The starting design was an 85-residue minibinder directed against a TonB-dependent receptor from Campylobacterales.

Target sequence, possibly a single domain of the receptor: MKSKPKTNICVIYYNKFDDSFVKSVPIENCTLNDIENVLLNVYPDEKHIQLDENGNEYLSGAYDITPEINKILFEKFGIKIDIENFSCQLEEEYE

Starting binder: MLSEARKAVKEALESEESITVEVSDEVGGKIVEYRVVLPDGFIVVEIKLGGRPKHQLVFPKEGKNEDEIVEAIKERTFEVLKKNQ

This is the structural model for those sequences.
Amino acid sequence: MKSKPKTNICVIYYNKFDDSFVKSVPIENCTLNDIENVLLNVYPDEKHIQLDENGNEYLSGAYDITPEINKILFEKFGIKIDIENFSCQLEEEYE
Amino acid sequence: MLSEARKAVKEALESEESITVEVSDEVGGKIVEYRVVLPDGFIVVEIKLGGRPKHQLVFPKEGKNEDEIVEAIKERTFEVLKKNQ
């Protein structure tokens, strides 16, 4: 039974004009459980963490970083995300 | 339906090295993009609308066949389309 490859929860920045990829910035010390809790505050009726057939957890969605999510991420992780100048999303990325 | 996604999945299942395949299919009257990535023994399928990821599916490569993966992609694609009218 093969273990899941290493991943990071990342803030993905896109150009607001043409939606082109700009950069991906990993959130330090952020677990899937941490992001599940953040997302449940905003999307309480959704299942955000799925299991693969080997029982590994993964984040199944890509989530827009709204002002509310931005605030929670700042409070929990001390990160500042420039959602004014970029379109930003939360995603799990595989290394 | 999902003929391009199926081709991408087949390529990923047959590959022994990391690959990235991007394709699109017309589903429910809309163009849906798929990004298929092969990180170390897994197949990750990212479902995108308008250039933006909406959902990803993760499959251990071992023990999965093409049809099982394509059916899962199809089911999730309709849910993504419904959610993103």

Binder strand 4 ran along the target, with Gln56 paired backbone to backbone with target Ser60. At one end, binder Arg52 reached target Tyr14 and Asp19; at the other, binder Pro60 and the following loop met target Asp52 to Asn54. On strand 3, binder Phe42 covered target Lys2 to Pro5, and binder Val44 rested on target Tyr94.

All structures and outcomes here were computed, not measured in an experiment. Each step modified the template, the best design up to that point, and all substitutions refer to the binder.

## Step 1: p.Arg52Pro

The substitution p.Arg52Pro gave a large predicted loss. Arginine had lain against target Tyr14, formed a salt bridge with Asp19 and hydrogen-bonded to Ser87. The variant could not be placed reliably. Proline cannot supply those polar contacts and may also have distorted strand 4.

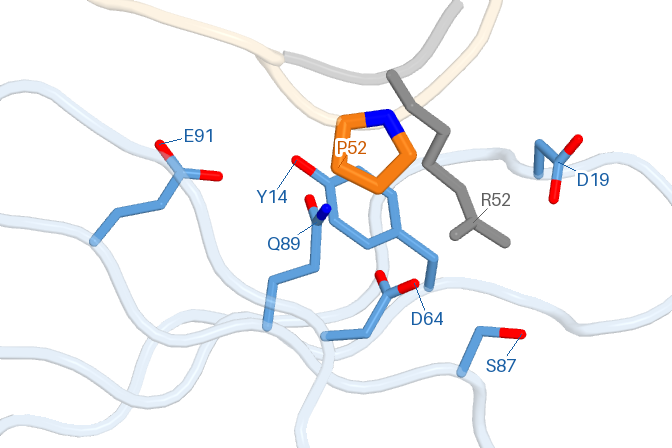
The p.Arg52Pro variant overlaid on the template pose, with the old side chain gray, the new one orange, and target residues including Tyr14, Asp19 and Ser87 blue. Here and below, any dashes link polar atoms that lie close in one sampled model; the text follows the consensus of the predictions, so the two can differ.

## Step 2: p.Lys54Ile

On strand 4, p.Lys54Ile was expected to reduce affinity sharply. Lysine had only grazed target Gly61 and Ala62, and the variant had no dependable binding orientation. Such sparse contacts did not explain the effect.

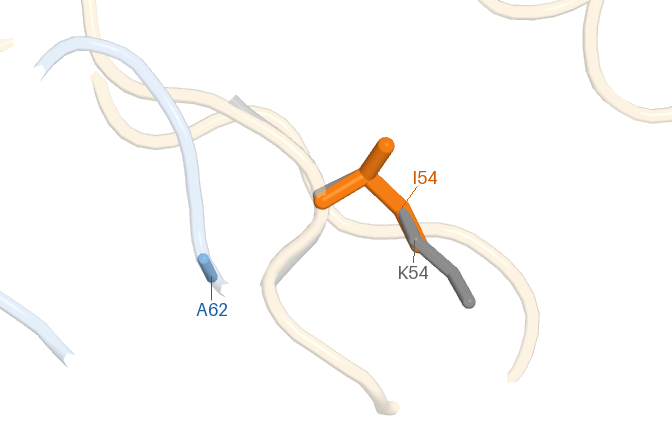
The p.Lys54Ile variant overlaid on the template pose near target Ala62.

## Step 3: p.Gly63Ala

The loop substitution p.Gly63Ala came out ahead in the prediction and entered the template. Glycine had made no consistent target contact, whereas alanine rested against target Glu53. The methyl group probably added packing and may have restrained the loop. Binder Gln56 also switched a hydrogen bond from the backbone of target Glu92 to that of Leu59.

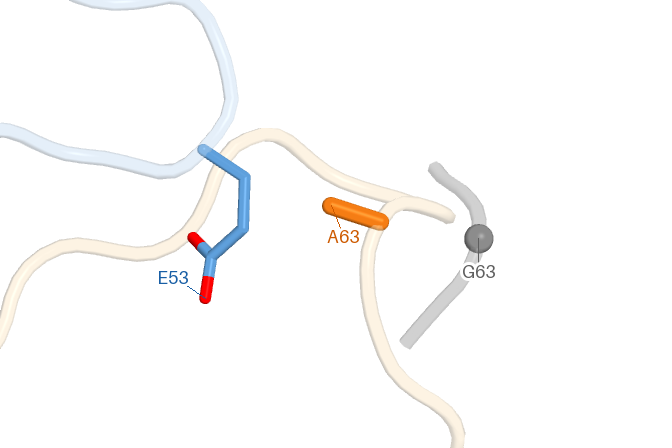
The p.Gly63Ala substitution beside target Glu53.

## Step 4: p.Val58Ile

With p.Val58Ile, the design was a poorer predicted binder. In the template, this strand 4 valine packed only on target Tyr58; isoleucine also reached Lys4 and Tyr94, while binder Gln56 switched back from target Leu59 to Glu92. The broader contacts did not account for the loss.

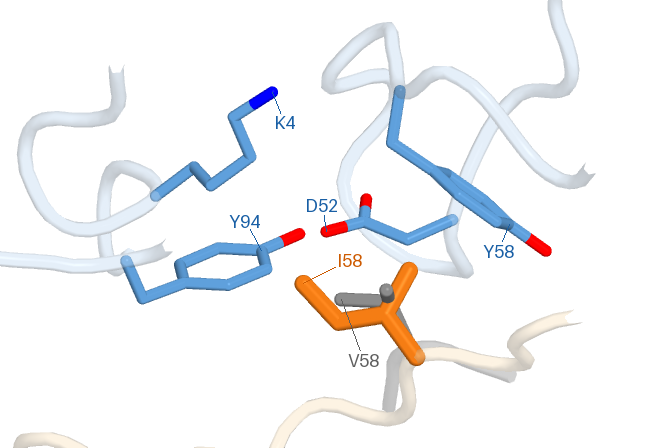
The p.Val58Ile substitution among target Lys4, Asp52, Tyr58 and Tyr94.

## Step 5: p.Val58Leu

At the same position, p.Val58Leu was predicted to strengthen binding and was kept. Leucine retained target Tyr58 and added Lys4, Asp52 and Tyr94. Binder Gln56 gained hydrogen bonds to target Glu91 and the Glu92 backbone, giving up its Leu59 bond and Ser60 packing. Leucine branches farther from the backbone than isoleucine, so shape, more than size, seemed to matter.

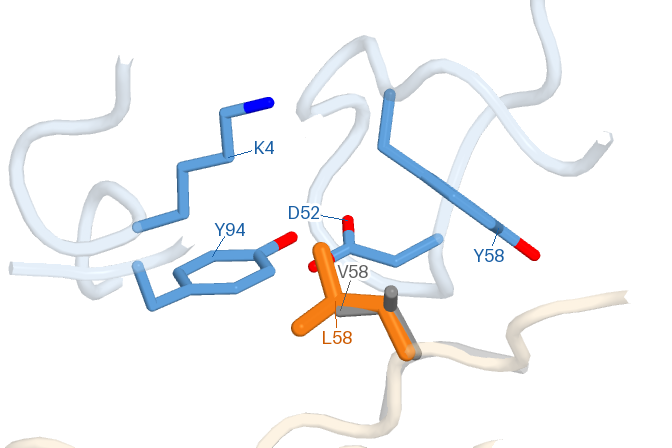
The p.Val58Leu substitution among target Lys4, Asp52, Tyr58 and Tyr94.

## Step 6: p.Gly41Asp

Introducing p.Gly41Asp left predicted binding essentially unchanged, and the template kept glycine. This loop position had only brushed target Lys2; aspartate packed against it and formed a salt bridge, while binder Asp40 gained contact with target Pro5. The ion pair may have merely repaid the cost of displacing water.

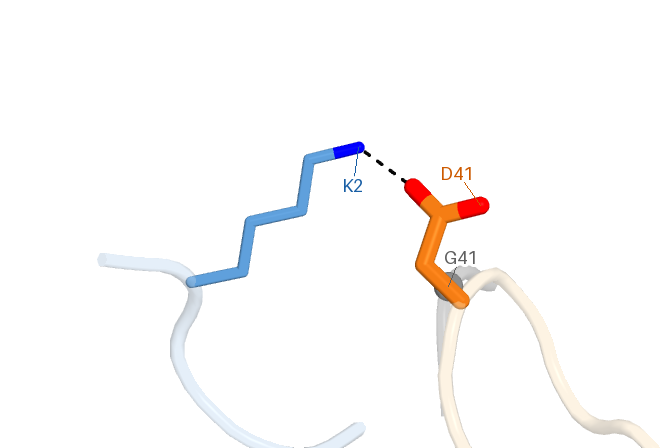
The p.Gly41Asp substitution beside target Lys2.

## Step 7: p.Arg52Leu

The p.Arg52Leu variant fell far behind in the prediction. No reliable pose remained without arginine's contacts to target Tyr14, Asp19 and Ser87. Because leucine suits strands well, this suggested that backbone distortion alone had not explained the proline result, and that the long, positively charged side chain mattered.

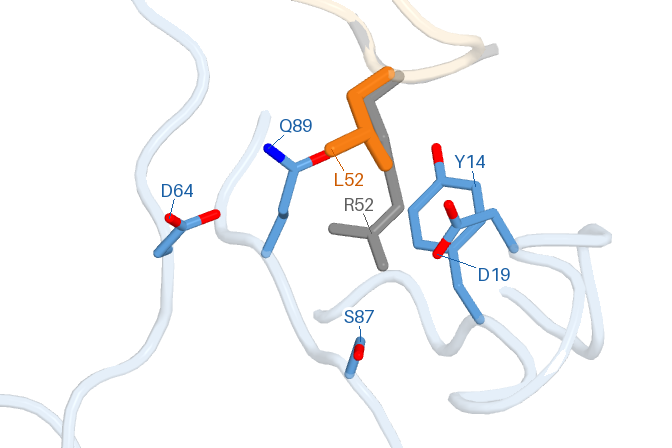
The p.Arg52Leu variant overlaid on the template pose near target Tyr14, Asp19 and Ser87.

## Step 8: p.Ala63Leu

A predicted loss followed p.Ala63Leu. Alanine had sat against target Glu53, but leucine only skimmed Glu53 and Asn54. Together with glycine's showing, this suggested that the loop was best served by a small side chain.

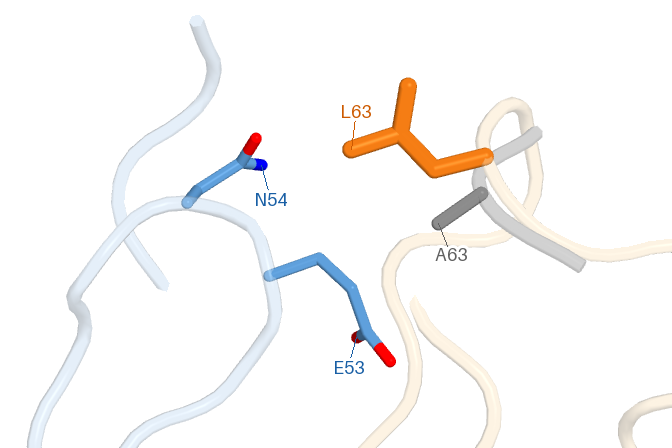
The p.Ala63Leu substitution near target Glu53 and Asn54.

## Step 9: p.His55Ala and p.Pro60Asp

Made together on strand 4, p.His55Ala and p.Pro60Asp produced a predicted gain, and both were carried forward. Histidine had packed on target Ser60 and bonded to its backbone, whereas alanine scarcely met that loop. Proline had rested on target Asp52 to Asn54. Aspartate instead packed and formed a salt bridge with target Lys2, and hydrogen-bonded to Asn54 and, through its own backbone, Glu53.

Elsewhere, binder Arg76 bonded to the target Ser60 backbone, the binder Gly41 backbone bonded to target Lys2, and binder Asp40 met target Pro5. The new polar network plausibly helped, but neither substitution was tested alone.

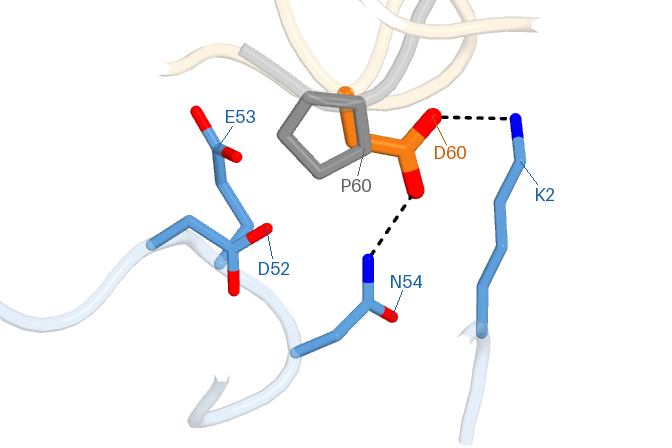
The p.Pro60Asp substitution with target Lys2, Asp52, Glu53 and Asn54.

## Step 10: p.Phe42Tyr

On strand 3, p.Phe42Tyr was predicted to weaken binding. Tyrosine preserved the packing along target Lys2 to Pro5 and added hydrogen bonds to Asp52, Asn54, Asn56 and the Lys2 backbone, while binder Asp40 lost target Pro5. Those bonds may not have offset the cost of burying a hydroxyl group.

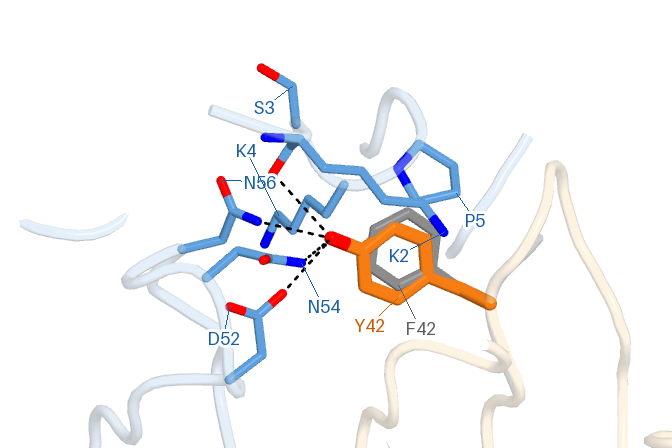
The p.Phe42Tyr substitution with target Lys2 to Pro5, Asp52, Asn54 and Asn56.

## Step 11: p.Ala55Thr

The p.Ala55Thr variant came out behind in the prediction. Unlike alanine, threonine hydrogen-bonded to the target Ser60 backbone, but binder Arg76 lost its own bond there. Binder Gln56 gained packing on target Ser60, and binder Asp40 left target Pro5. Threonine may have displaced a more useful partner.

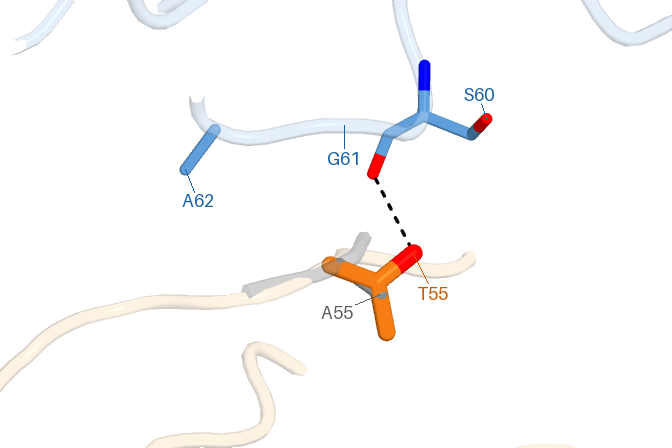
The p.Ala55Thr substitution beside target Ser60, Gly61 and Ala62.

## Step 12: p.Glu46Arg

The strand 3 charge reversal p.Glu46Arg was expected to reduce affinity greatly. Glutamate had sat near the like-charged target Glu91, so arginine looked complementary, yet the variant could not be positioned with confidence. The contacts offered no explanation.

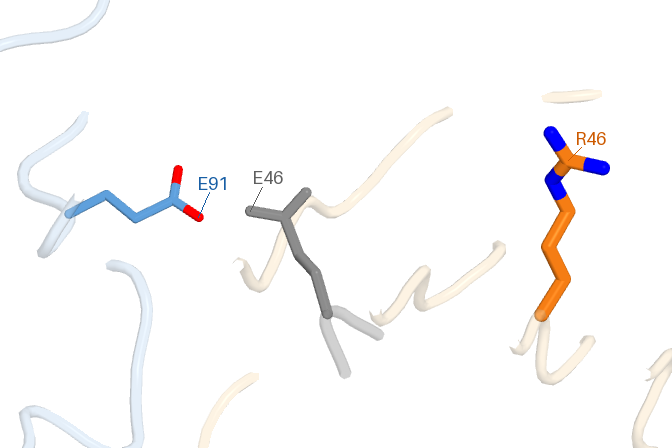
The p.Glu46Arg variant overlaid on the template pose near target Glu91.

## Step 13: p.Pro39Ile

On strand 2, p.Pro39Ile yielded a better predicted binder, which became the template. Proline had contacted target Pro5 and Tyr94, and isoleucine kept only Pro5, so contacts did not explain the gain. Isoleucine may simply have suited the strand better.

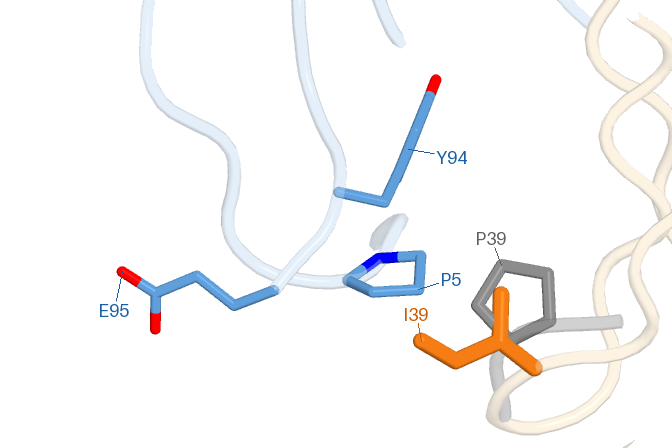
The p.Pro39Ile substitution near target Pro5, Tyr94 and Glu95.

## Step 14: p.Asp40Ala

The prediction stayed about level after p.Asp40Ala, which was not retained. Aspartate had leaned on target Pro5, whereas alanine hardly reached Lys2 or Pro5, and binder Gln56 lost its bond to target Glu91. This loop side chain appeared to contribute little.

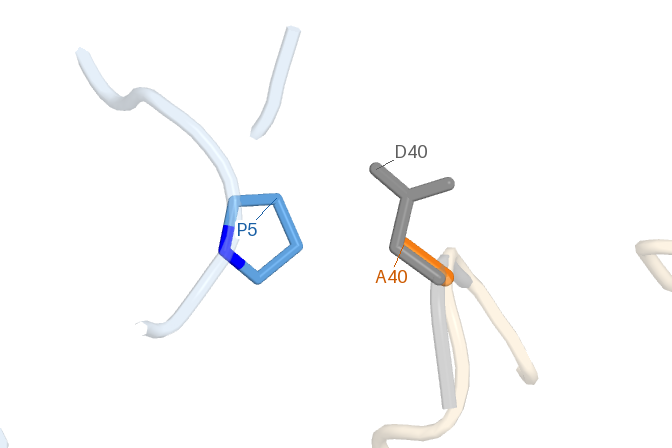
The p.Asp40Ala substitution near target Pro5.

## Step 15: p.Val44Phe

On strand 3, p.Val44Phe brought a predicted loss. Phenylalanine packed on target Tyr94, as valine had. Binder Asp60 gained packing on target Glu53, but binder Gln56 lost its bond to the target Glu92 backbone. The ring found no new partner and may have disturbed the neighboring strand.

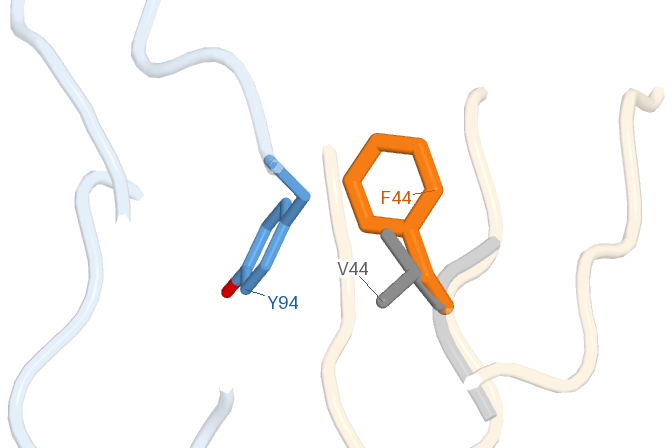
The p.Val44Phe substitution beside target Tyr94.

## Step 16: p.Val44Trp

The substitution p.Val44Trp was predicted to weaken binding. Tryptophan traded target Tyr94 for Thr7, Tyr58 and Glu92. Target Tyr94 now met binder Val37 and Ile39 instead of Leu58, and binder Gln56 exchanged its bond to target Glu91 for one to the Leu59 backbone. Both aromatic variants suggested that bulk here unsettled the surrounding fit.

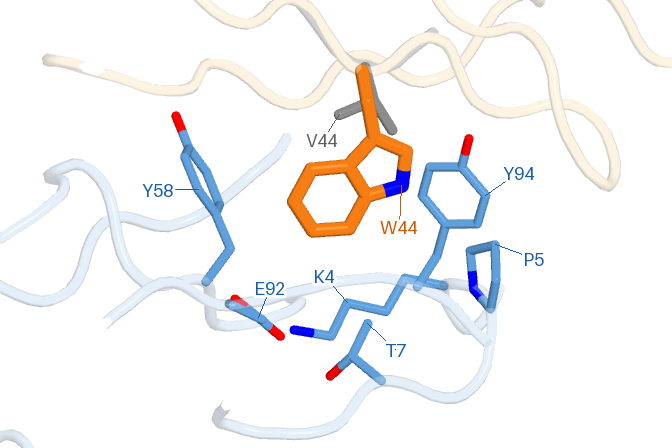
The p.Val44Trp substitution among target Thr7, Tyr58, Glu92 and Tyr94.

## Step 17: p.Leu58Tyr and p.Lys64Tyr

Combining p.Leu58Tyr and p.Lys64Tyr caused a large predicted loss. At binder position 58, tyrosine kept target Lys4 and Tyr58 but lost Asp52 and Tyr94. At loop position 64, tyrosine still packed on target Glu53, but a hydrogen bond replaced the salt bridge. Binder Gln56 also lost its bond to target Glu91. Either substitution, or both, could have been responsible.

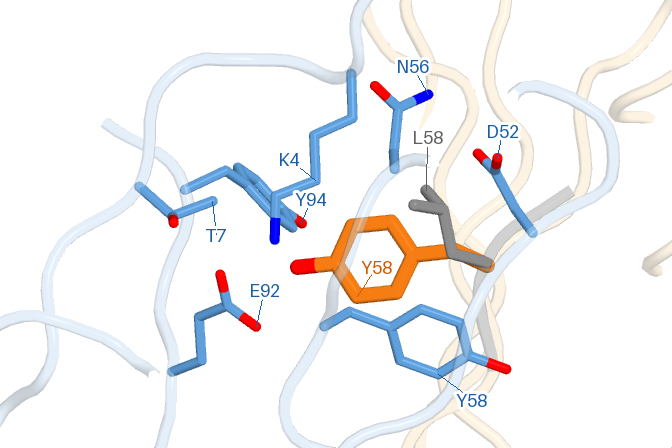
The p.Leu58Tyr substitution among target Lys4, Asp52, Tyr58 and Tyr94.

## The resulting design

The best design was the template from step 13, carrying p.Pro39Ile, p.His55Ala, p.Val58Leu, p.Pro60Asp and p.Gly63Ala. It was a far better predicted binder than the start, with a confidently modelled interface.

Final binder: MLSEARKAVKEALESEESITVEVSDEVGGKIVEYRVVLIDGFIVVEIKLGGRPKAQLLFDKEAKNEDEIVEAIKERTFEVLKKNQ

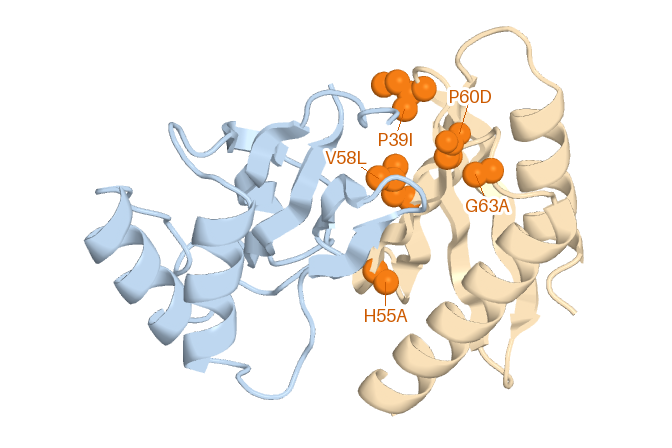
The final complex, with the target pale blue, the binder pale orange and side chains differing from the start shown as orange spheres.

## What the predictions favored

The favored binder paired strand 4 with the target backbone, joining binder Lys54 and Gln56 to target Ala62 and Ser60, respectively. Nonpolar packing came from binder Phe42 across target Lys2 to Pro5, binder Ile39 on target Pro5, a compact binder Val44 on target Tyr94, and binder Leu58 against target Tyr58 and Tyr94.

Complementary charges flanked this center: binder Arg52 with target Asp19, binder Asp60 with target Lys2, and binder Lys64 with target Glu53, although the latter two were never varied alone. Alanine suited binder positions 55 and 63, while the changes at 40 and 41 mattered little.

Within the binder, the predictions argued for preserving Arg52, Lys54 and Glu46, even though contacts explained only the first. They disfavored aromatic bulk at 44, tyrosine at 42, threonine at 55, isoleucine at 58, leucine at 63, and paired tyrosines at 58 and 64. Added contacts alone were a poor guide to predicted affinity.